This site on a CdiI C-terminal domain-containing protein from Gammaproteobacteria poses a mixed chemical problem. Its strands present aromatic and aliphatic side chains among charged ones, and nearby loops and a helix add several aspartates. A binder has to cover the greasy surface without leaving those charges buried and unpaired.

Target sequence: MYKFNLTENGMGSIQIDDFKEFFESDLSYWSKEMYEAHWLKASEEVEAGNSVSFITSITEPDSSNFIRSWSCYSINGELIFQERILFLDDLESSFNLKEPHKNIESYESVSEDGDKISEWLTRA

Starting design, a helical minibinder of 79 residues: QRSKRRAELYEAFISLLEELDELEKSSDDEEAKEFKKAVKKSLKEALTNPAKDEEEIKKIIEDLKMELEEFKEIAAKKQ

Co-folded model of the target and the binder:
């Protein structure tokens, strides 16, 4: 099981089974309610079997260097979570603001240098 | 707490990338692009590598800041 939470002051958390990690959500662009609505929609897509990006901090994409997220990959009945940085100038297309959960990179278990990427698993 | 230290590290990375964007505007685009690419790779590895702790990440950021200052000096001399 997994769960996202956000407080009124922008302190967020993700829990994946017994693992819990905190993050700060920037509230200058998206409100708390906008993050929560996005996480709800993204979770519906996970239940439908899709891999998604859970955006945890975002500012105006046209004036931002990167956006922070937790990617969730739906693979073989498992959910694989990885903390990601989305460099906006590296995207092949513009950041999708209408469907933010679709801003996800292909799954990789190792980096370009062959180092294992930190990930957490739970059942779908 | 670990998440507060990560927030501080993210701030340092943002500052570094903003300086690289300014450098790209005022120097040789090819050299600045390659340096920015190396910085992004280091940042990505520092944040996602399970073997790195926060002290290692802080050292990587300090090393990258030093390299940036050296690059800025070289770029200034080319003008």
């Amino acid at each position: 099981m997994y769960k996202f939470n956000l407080t009124e002051n922008g302190m967020g958390s993700i829990q994946i089974d017994d693992f819990k990690e905190f993050f700060e959500s920037d509230l200058s662009y998206w409100s708390k309610e906008m993050y929560e609505a996005h996480w709800l929609k993204a979770s519906e897509e996970v239940e439908a079997g899709n891999s998604v990006s859970f955006i945890t901090s975002i500012t105006e994409p046209d004036s931002s260097n990167f956006i922070r997220s937790w990617s969730c990959y739906s693979i073989n009945g498992e959910l694989i979570f990885q903390e990601r940085i989305l460099f906006l100038d590296d995207l092949e297309s513009s950041f999708n603001l209408k469907e933010p959960h679709k801003n996800i990179e292909s799954y990789e278990s190792v980096s370009e240098d062959g180092d294992k990427i930190s990930e957490w698993l739970t059942r779908a | 707490q670990r998440s507060k230290r990560r927030a501080e590290l993210y701030e340092a990375f943002i500052s570094l990338l903003e300086e690289l964007d300014e450098l790209e505007k005022s120097s040789d685009d090819e050299e600045a692009k390659e340096f920015k690419k190396a910085v992004k790779k280091s940042l990505k590895e520092a944040l996602t590598n399970p073997a790195k702790d926060e002290e290692e990440i802080k050292k990587i950021i300090e090393d990258l800041k030093m390299e940036l200052e050296e690059f800025k000096e070289i770029a200034a001399k080319k003008q």

Every structure and outcome here reflects how a prediction model sees the interface, and none is a laboratory measurement. Each mutant is made from the best design so far, the incumbent, and compared with it. Changes are always to the binder.

## Mutant 1

Problem. In the binder's first helix, R2 forms a salt bridge with target E21 and Y10 packs against target R68. Loop residue P50 rests on target S118. What do R2Y, Y10F and P50A do together?

Solution. Predicted affinity holds level, and the starting design stays. Y2 packs against E21, A50 makes a backbone hydrogen bond to S118, F10 finds no steady partner, and binder L43 leaves target F87. Gains and losses may cancel.

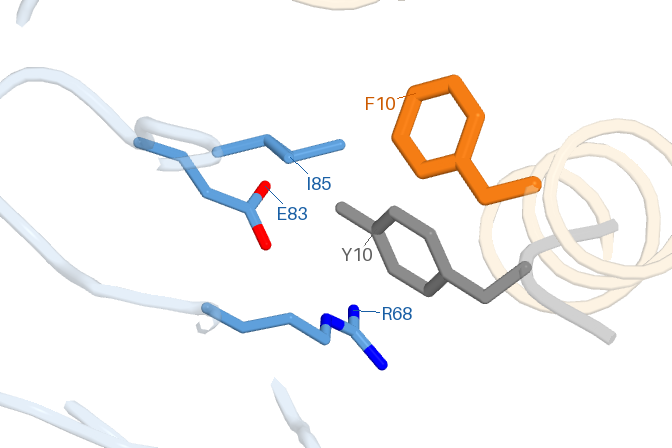
Y10F beside target R68, E83 and I85, with the old side chain gray, the new one orange and target residues blue. Only one of the repeated predictions is pictured each time, with dashes for its possible hydrogen bonds; the description keeps to bonds found in a majority of the models.

## Mutant 2

Problem. Binder R6 pairs with target E83, L17 in the same helix lies against target N65 and F66, and P50 touches S118. How do R6K, L17N and P50S fare?

Solution. The modelled interface is about as good as before, so none is kept. K6 preserves the salt bridge, N17 hydrogen-bonds to N65, and S50 to S118. Binder F13 now packs against target F66 and F87, perhaps making up for the leucine.

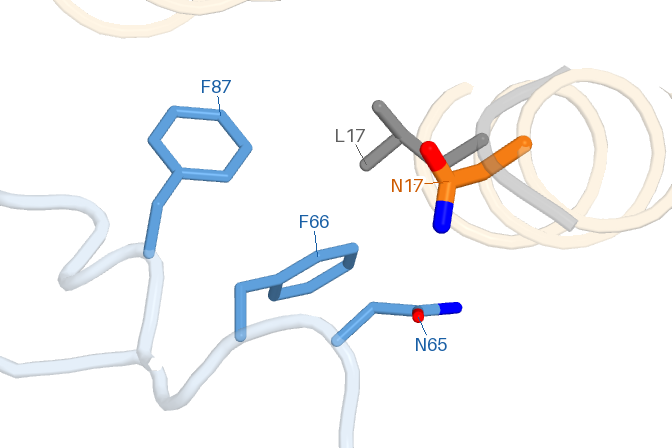
L17N with target N65, F66 and F87.

## Mutant 3

Problem. Binder I14, in the first helix, packs against target F66. What follows from I14K alone?

Solution. Predicted affinity rises, and I14K enters the incumbent. K14 still packs against F66, so the contacts do not explain the gain. Lysine's methylenes can cover a ring while its charge stays in water, which may suit this acidic target.

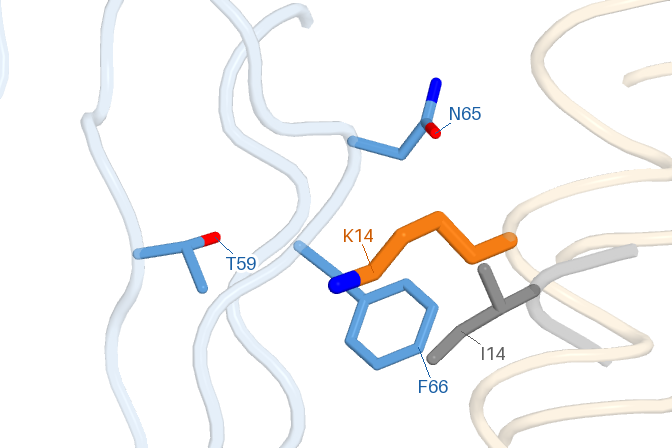
I14K with target T59, N65 and F66.

## Mutant 4

Problem. Binder D21 hydrogen-bonds to target N65 but lies near the like charge of target D89, which pairs with K36 of the binder's second helix. What comes of D21K with K36F?

Solution. The modelled interface deteriorates, and both are dropped. K21 keeps the bond to N65, but F36 has no lasting contact and the pose shifts. Binder K40 loses target F87 and D90, and L43 loses F66, while K44 picks up D90. Removing a partner of D89 may unsettle this edge, though either change could be responsible.

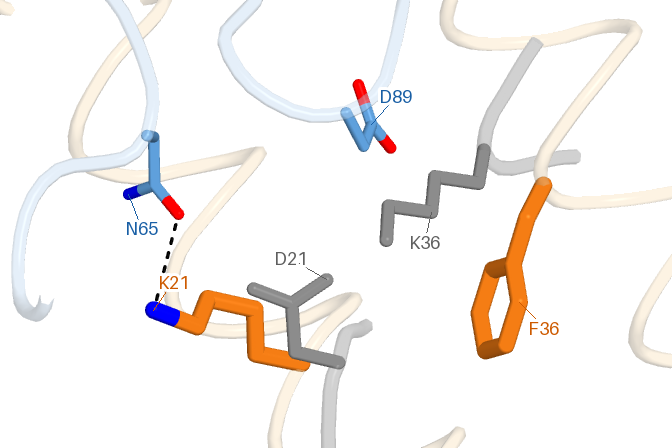
D21K and K36F with target N65 and D89.

## Mutant 5

Problem. Near the binder's N-terminus, S3 touches target M11, while K36 pairs with D89. What is the effect of S3I plus K36A?

Solution. Predicted affinity falls sharply, and the pair is discarded. The model can no longer place the binder reliably. Losing K36 is a feature shared with mutant 4, which suggests its charge matters, but the bulkier I3 may also contribute.

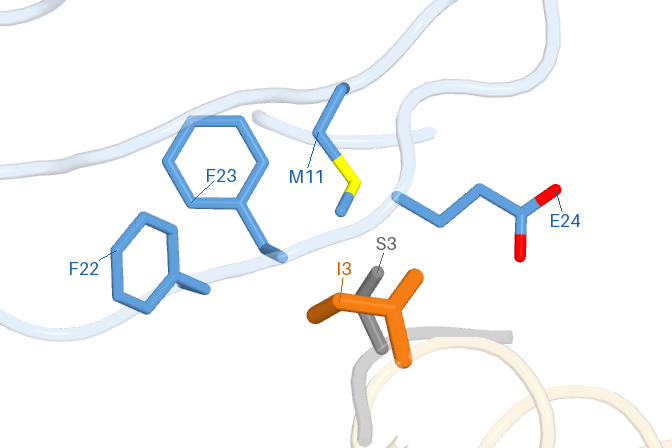
S3I with target M11, F22, F23 and E24.

## Mutant 6

Problem. In the incumbent, R6 sits near the like charge of target R68. Binder Y10 hydrogen-bonds to R68 and packs against it, F66 and I85. Binder K40 lies on target F87 and pairs with D89 and D90. How do R6Y, Y10L and K40I perform?

Solution. The modelled interface deteriorates badly, and the incumbent stands. No trustworthy pose emerges. Isoleucine cannot form salt bridges and leucine lacks tyrosine's flat ring, but the blame cannot be divided among these changes.

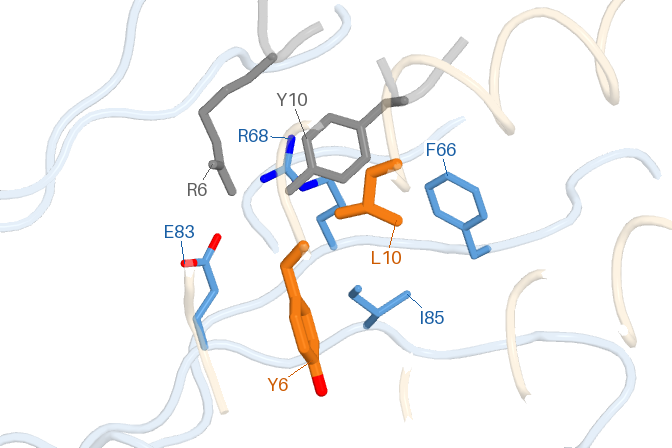
Y10L and R6Y with target F66, R68, E83 and I85.

## Mutant 7

Problem. Binder L17 nestles against target N65, F66 and F87. What happens with L17R alone?

Solution. There is a steep fall in predicted affinity, so leucine stays. The binder's placement becomes uncertain. Since small, neutral asparagine is tolerated in mutant 2, the likely trouble is arginine's length and charge beside the aromatic rings, more than polarity itself.

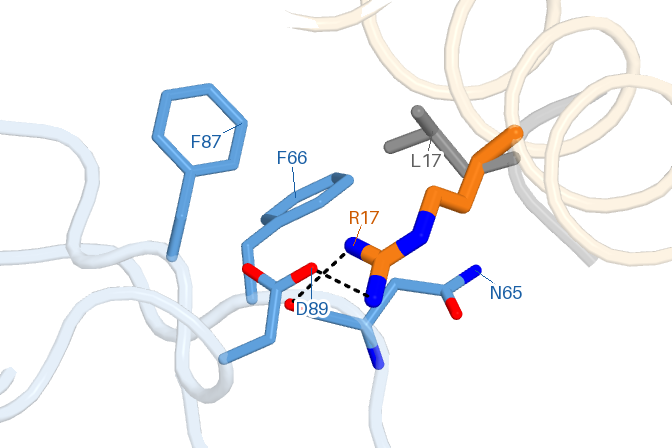
L17R with target N65, F66, F87 and D89.

## Mutant 8

Problem. Binder K4 only grazes target E24. In the second helix, K40 spans target F87, D89 and D90, and L43 packs against F66, I85 and F87. What do K4R, K40I and L43Y yield?

Solution. Predicted affinity falls a long way, and nothing carries forward. The model settles on no dependable arrangement. As in mutant 6, K40I removes a partner for the aspartates, and tyrosine may also crowd the patch that L43 fits. Neither effect is isolated.

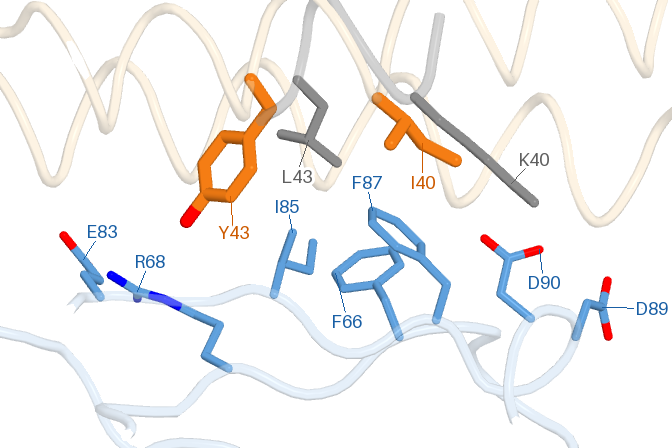
L43Y and K40I with target F66, R68, E83, I85, F87, D89 and D90.

## Mutant 9

Problem. Binder K40 lays its chain on target F87 and offers its charge to D89 and D90. How does K40R compare?

Solution. The modelled interface deteriorates, and lysine remains. R40 keeps those contacts and also packs against D89. Elsewhere, binder R6, T48 and N49 gain polar links to target E21, S118 and D115, respectively. The contacts do not account for the decline; possibly the broad guanidinium fits less comfortably than an amine.

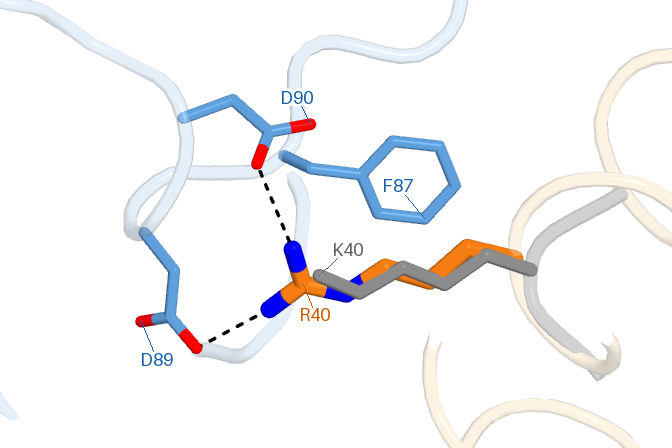
K40R with target F87, D89 and D90.

## Mutant 10

Problem. At the end of the second helix, binder L47 touches target I85 and T48 touches E83. Just beyond, P50 meets S118. What results from L47V, T48Q and P50K?

Solution. The modelled interface improves, and all three join the incumbent. V47 packs against target E83, R84 and I85. Q48 lies on R84 and hydrogen-bonds to S118, backbone to backbone. K50 runs along target W70 and W120, pairs with E21 and E83, and bonds to S118 through its backbone. Although binder Y10 leaves F66, the broader coverage at this end plausibly explains the group's gain.

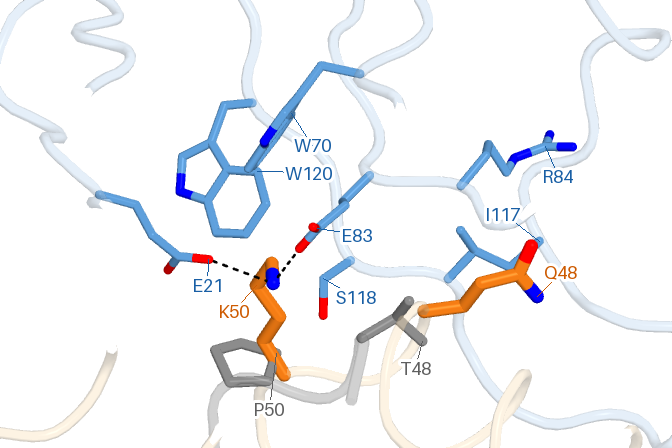
P50K and T48Q with target E21, W70, E83, R84, I117, S118 and W120.

## Mutant 11

Problem. Binder Y10 now packs only against target R68, and E18, farther along the first helix, scarcely reaches N65. What do Y10F and E18D bring?

Solution. Predicted affinity rises, and both are carried forward. F10 packs against target F66, R68 and I85, while the shorter D18 hydrogen-bonds to N65. Shedding the hydroxyl may let the ring settle into the greasy patch. Yet F10 finds no steady contact in mutant 1, so its fit seems to depend on context, and D18 may share the credit.

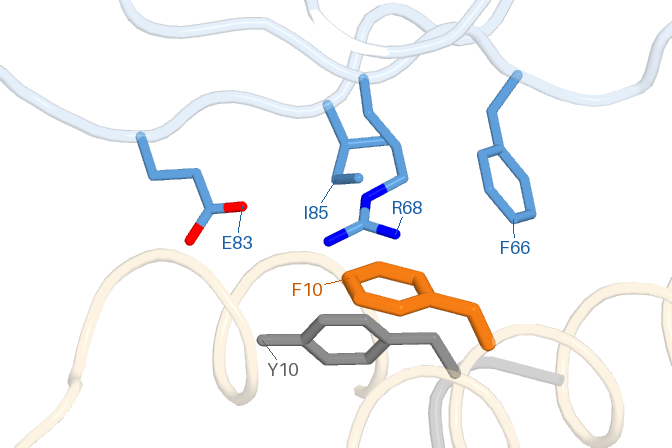
Y10F with target F66, R68, E83 and I85.

## Mutant 12

Problem. Binder K41, in the second helix, pairs with D113 in a target loop. A75, in the third helix, has no regular target contact. What is the outcome of K41R with A75N?

Solution. Predicted affinity is essentially unchanged, and neither is adopted. R41 keeps the salt bridge and N75 stays clear of the target, so the interface chemistry is much the same.

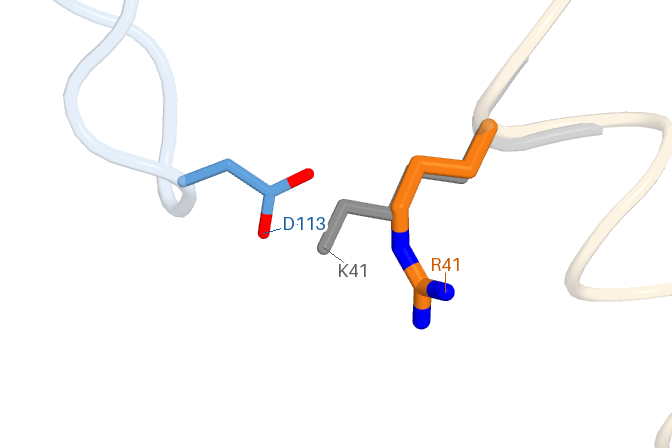
K41R with target D113.

## Mutant 13

Problem. Binder K41 still pairs with target D113. What does K41R do by itself?

Solution. The modelled interface neither improves nor deteriorates, leaving K41 in place. R41 packs against target E112 and D113, now pairing with E112, and binder E45 touches target D115. This acidic loop apparently accepts either cation.

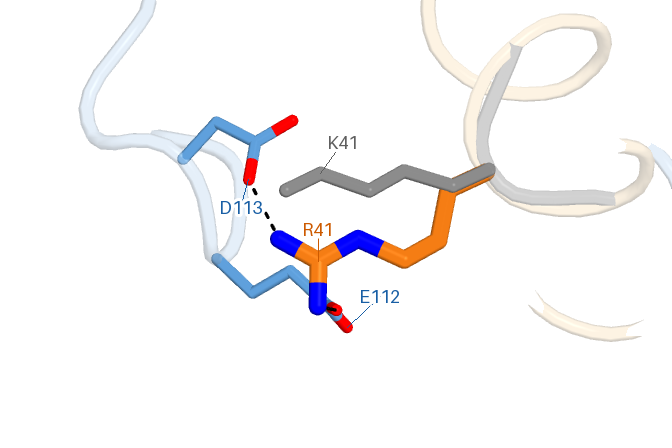
K41R with target E112 and D113.

## Mutant 14

Problem. Binder K50 pairs with target E21 and E83 and contacts W70, S118 and W120. Its loop neighbor A51 just brushes S118. How do K50A and A51G turn out?

Solution. Predicted affinity stays about level, and the incumbent is retained. A50 keeps the backbone bond to S118 and touches W120, G51 makes no steady contact, and binder Q48 leaves target R84. K50's salt bridges thus look dispensable, at least beside glycine, which cautions against crediting them for mutant 10.

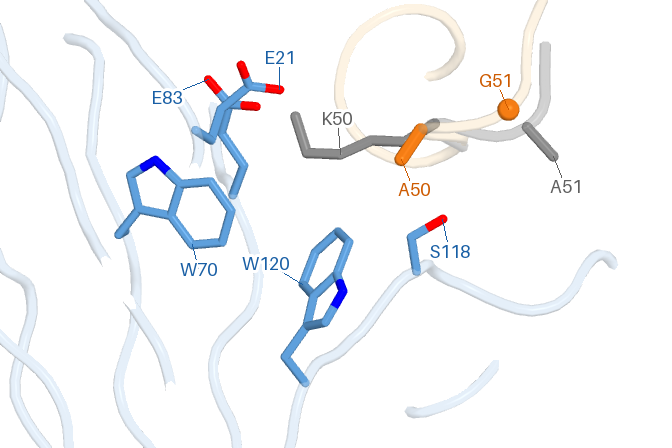
K50A and A51G with target E21, W70, E83, S118 and W120.

## Mutant 15

Problem. Binder K41 pairs with target D113, and K50 reaches past the tryptophans to E21 and E83. What happens when K41R accompanies K50L?

Solution. Predicted affinity falls, and both are set aside. R41 pairs with target E112. L50 keeps the S118 bond and packs against W70, E83 and W120, while Q48 again leaves R84. Because K41R alone is neutral, leucine is the likelier cause. It may shield E83 from water without supplying a countercharge, which little alanine would avoid.

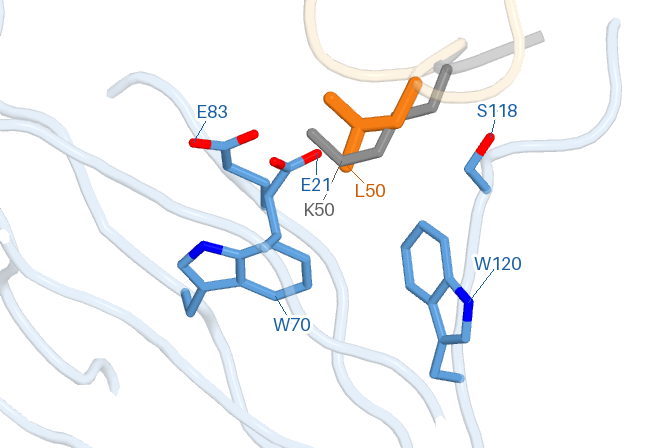
K50L with target E21, W70, E83, S118 and W120.

## Mutant 16

Problem. Binder F10 covers target F66, R68 and I85. Q48 packs against target R84 and I117 and bonds to S118, and K50 pairs with E21 and E83. What do F10M, Q48N and K50E produce?

Solution. The modelled interface deteriorates severely, so none is kept. M10 touches only R68, N48 holds I117 and S118 but loses R84, and E50 brings a negative charge close to E21. Repulsion and thinner packing probably both contribute, though the backbone bonds to S118 survive.

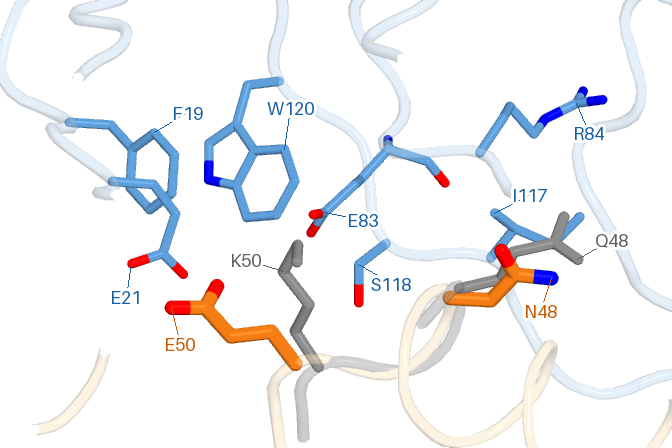
K50E and Q48N with target F19, E21, E83, R84, I117, S118 and W120.

## Mutant 17

Problem. In the first helix, binder F10 lies on target F66, R68 and I85, and L17 on N65 and F66. How does F10L combined with L17H fare?

Solution. Down goes predicted affinity, by a wide margin, and the incumbent stays. L10 hardly reaches R68. H17 keeps leucine's partners and hydrogen-bonds to the N65 backbone, while binder D21 loses its bond to N65. Lost ring packing at position 10 would fit mutants 6 and 16, though histidine may share the blame.

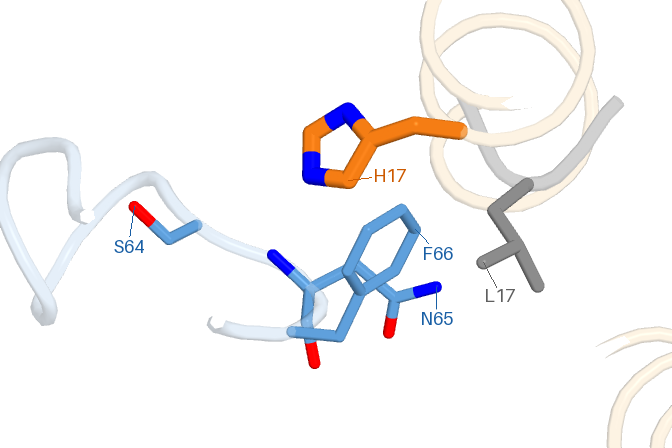
L17H with target S64, N65 and F66, the old binder laid onto the new pose.

## Mutant 18

Problem. Binder K14 packs against target F66, and K41 pairs with D113. What follows from K14N with K41R?

Solution. The modelled interface is much the same, and neither change is adopted. N14 still touches F66 and hydrogen-bonds to N65, while R41 only skims E112 and D113. Binder D21 loses its bond to N65, and V47 leaves target R84. Position 14 apparently needs no positive charge, so the benefit of I14K may lie in having a polar tip there.

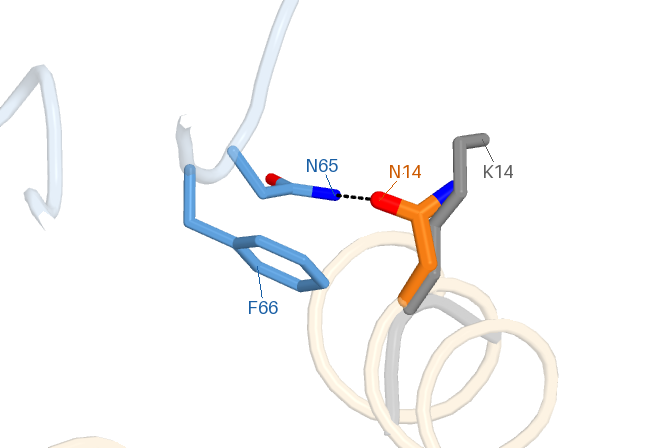
K14N with target N65 and F66.

## What the target wants

The best design is mutant 11, which carries Y10F, I14K, E18D, L47V, T48Q and P50K. Its interface is confidently modelled, and its predicted affinity is far above that of the start.

Final sequence: QRSKRRAELFEAFKSLLDELDELEKSSDDEEAKEFKKAVKKSLKEAVQNKAKDEEEIKKIIEDLKMELEEFKEIAAKKQ

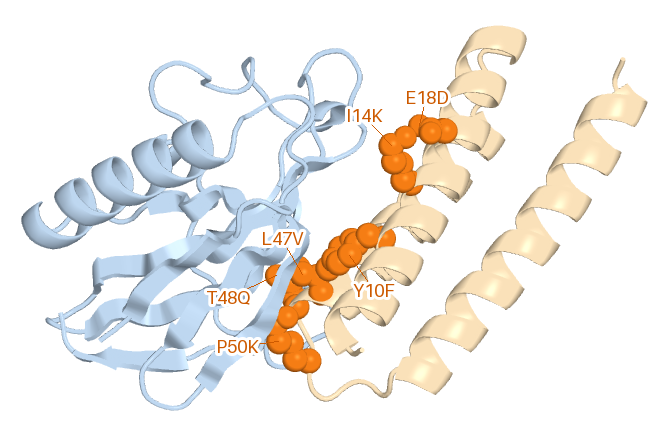
The final complex, with the target pale blue, the binder pale orange and side chains that differ from the start as orange spheres.

The predictions favor a hydrophobic center, with binder F10, L17, L43 and V47 covering the target surface around F66, I85 and F87. An aromatic ring appears preferable at position 10, although leucine and methionine are tested only alongside other changes. Position 17 suits a compact, uncharged side chain and rejects arginine. Nearby, the model favors a polar-tipped residue at 14 and places binder D18 and D21 against target N65.

At the acidic rim, the favored designs keep lysines at binder positions 36 and 40, facing target D89 and D90. Even arginine lowers predicted affinity at 40, whereas position 41 takes either cation. At the other end, binder Q48 and the backbone of position 50 hold target S118. Lysine or alanine serves at 50, while leucine and glutamate appear only in poorer mutants. Above all, the predictions argue against stripping the rim of its lysines or placing greasy bulk or negative charge against the target's carboxylates.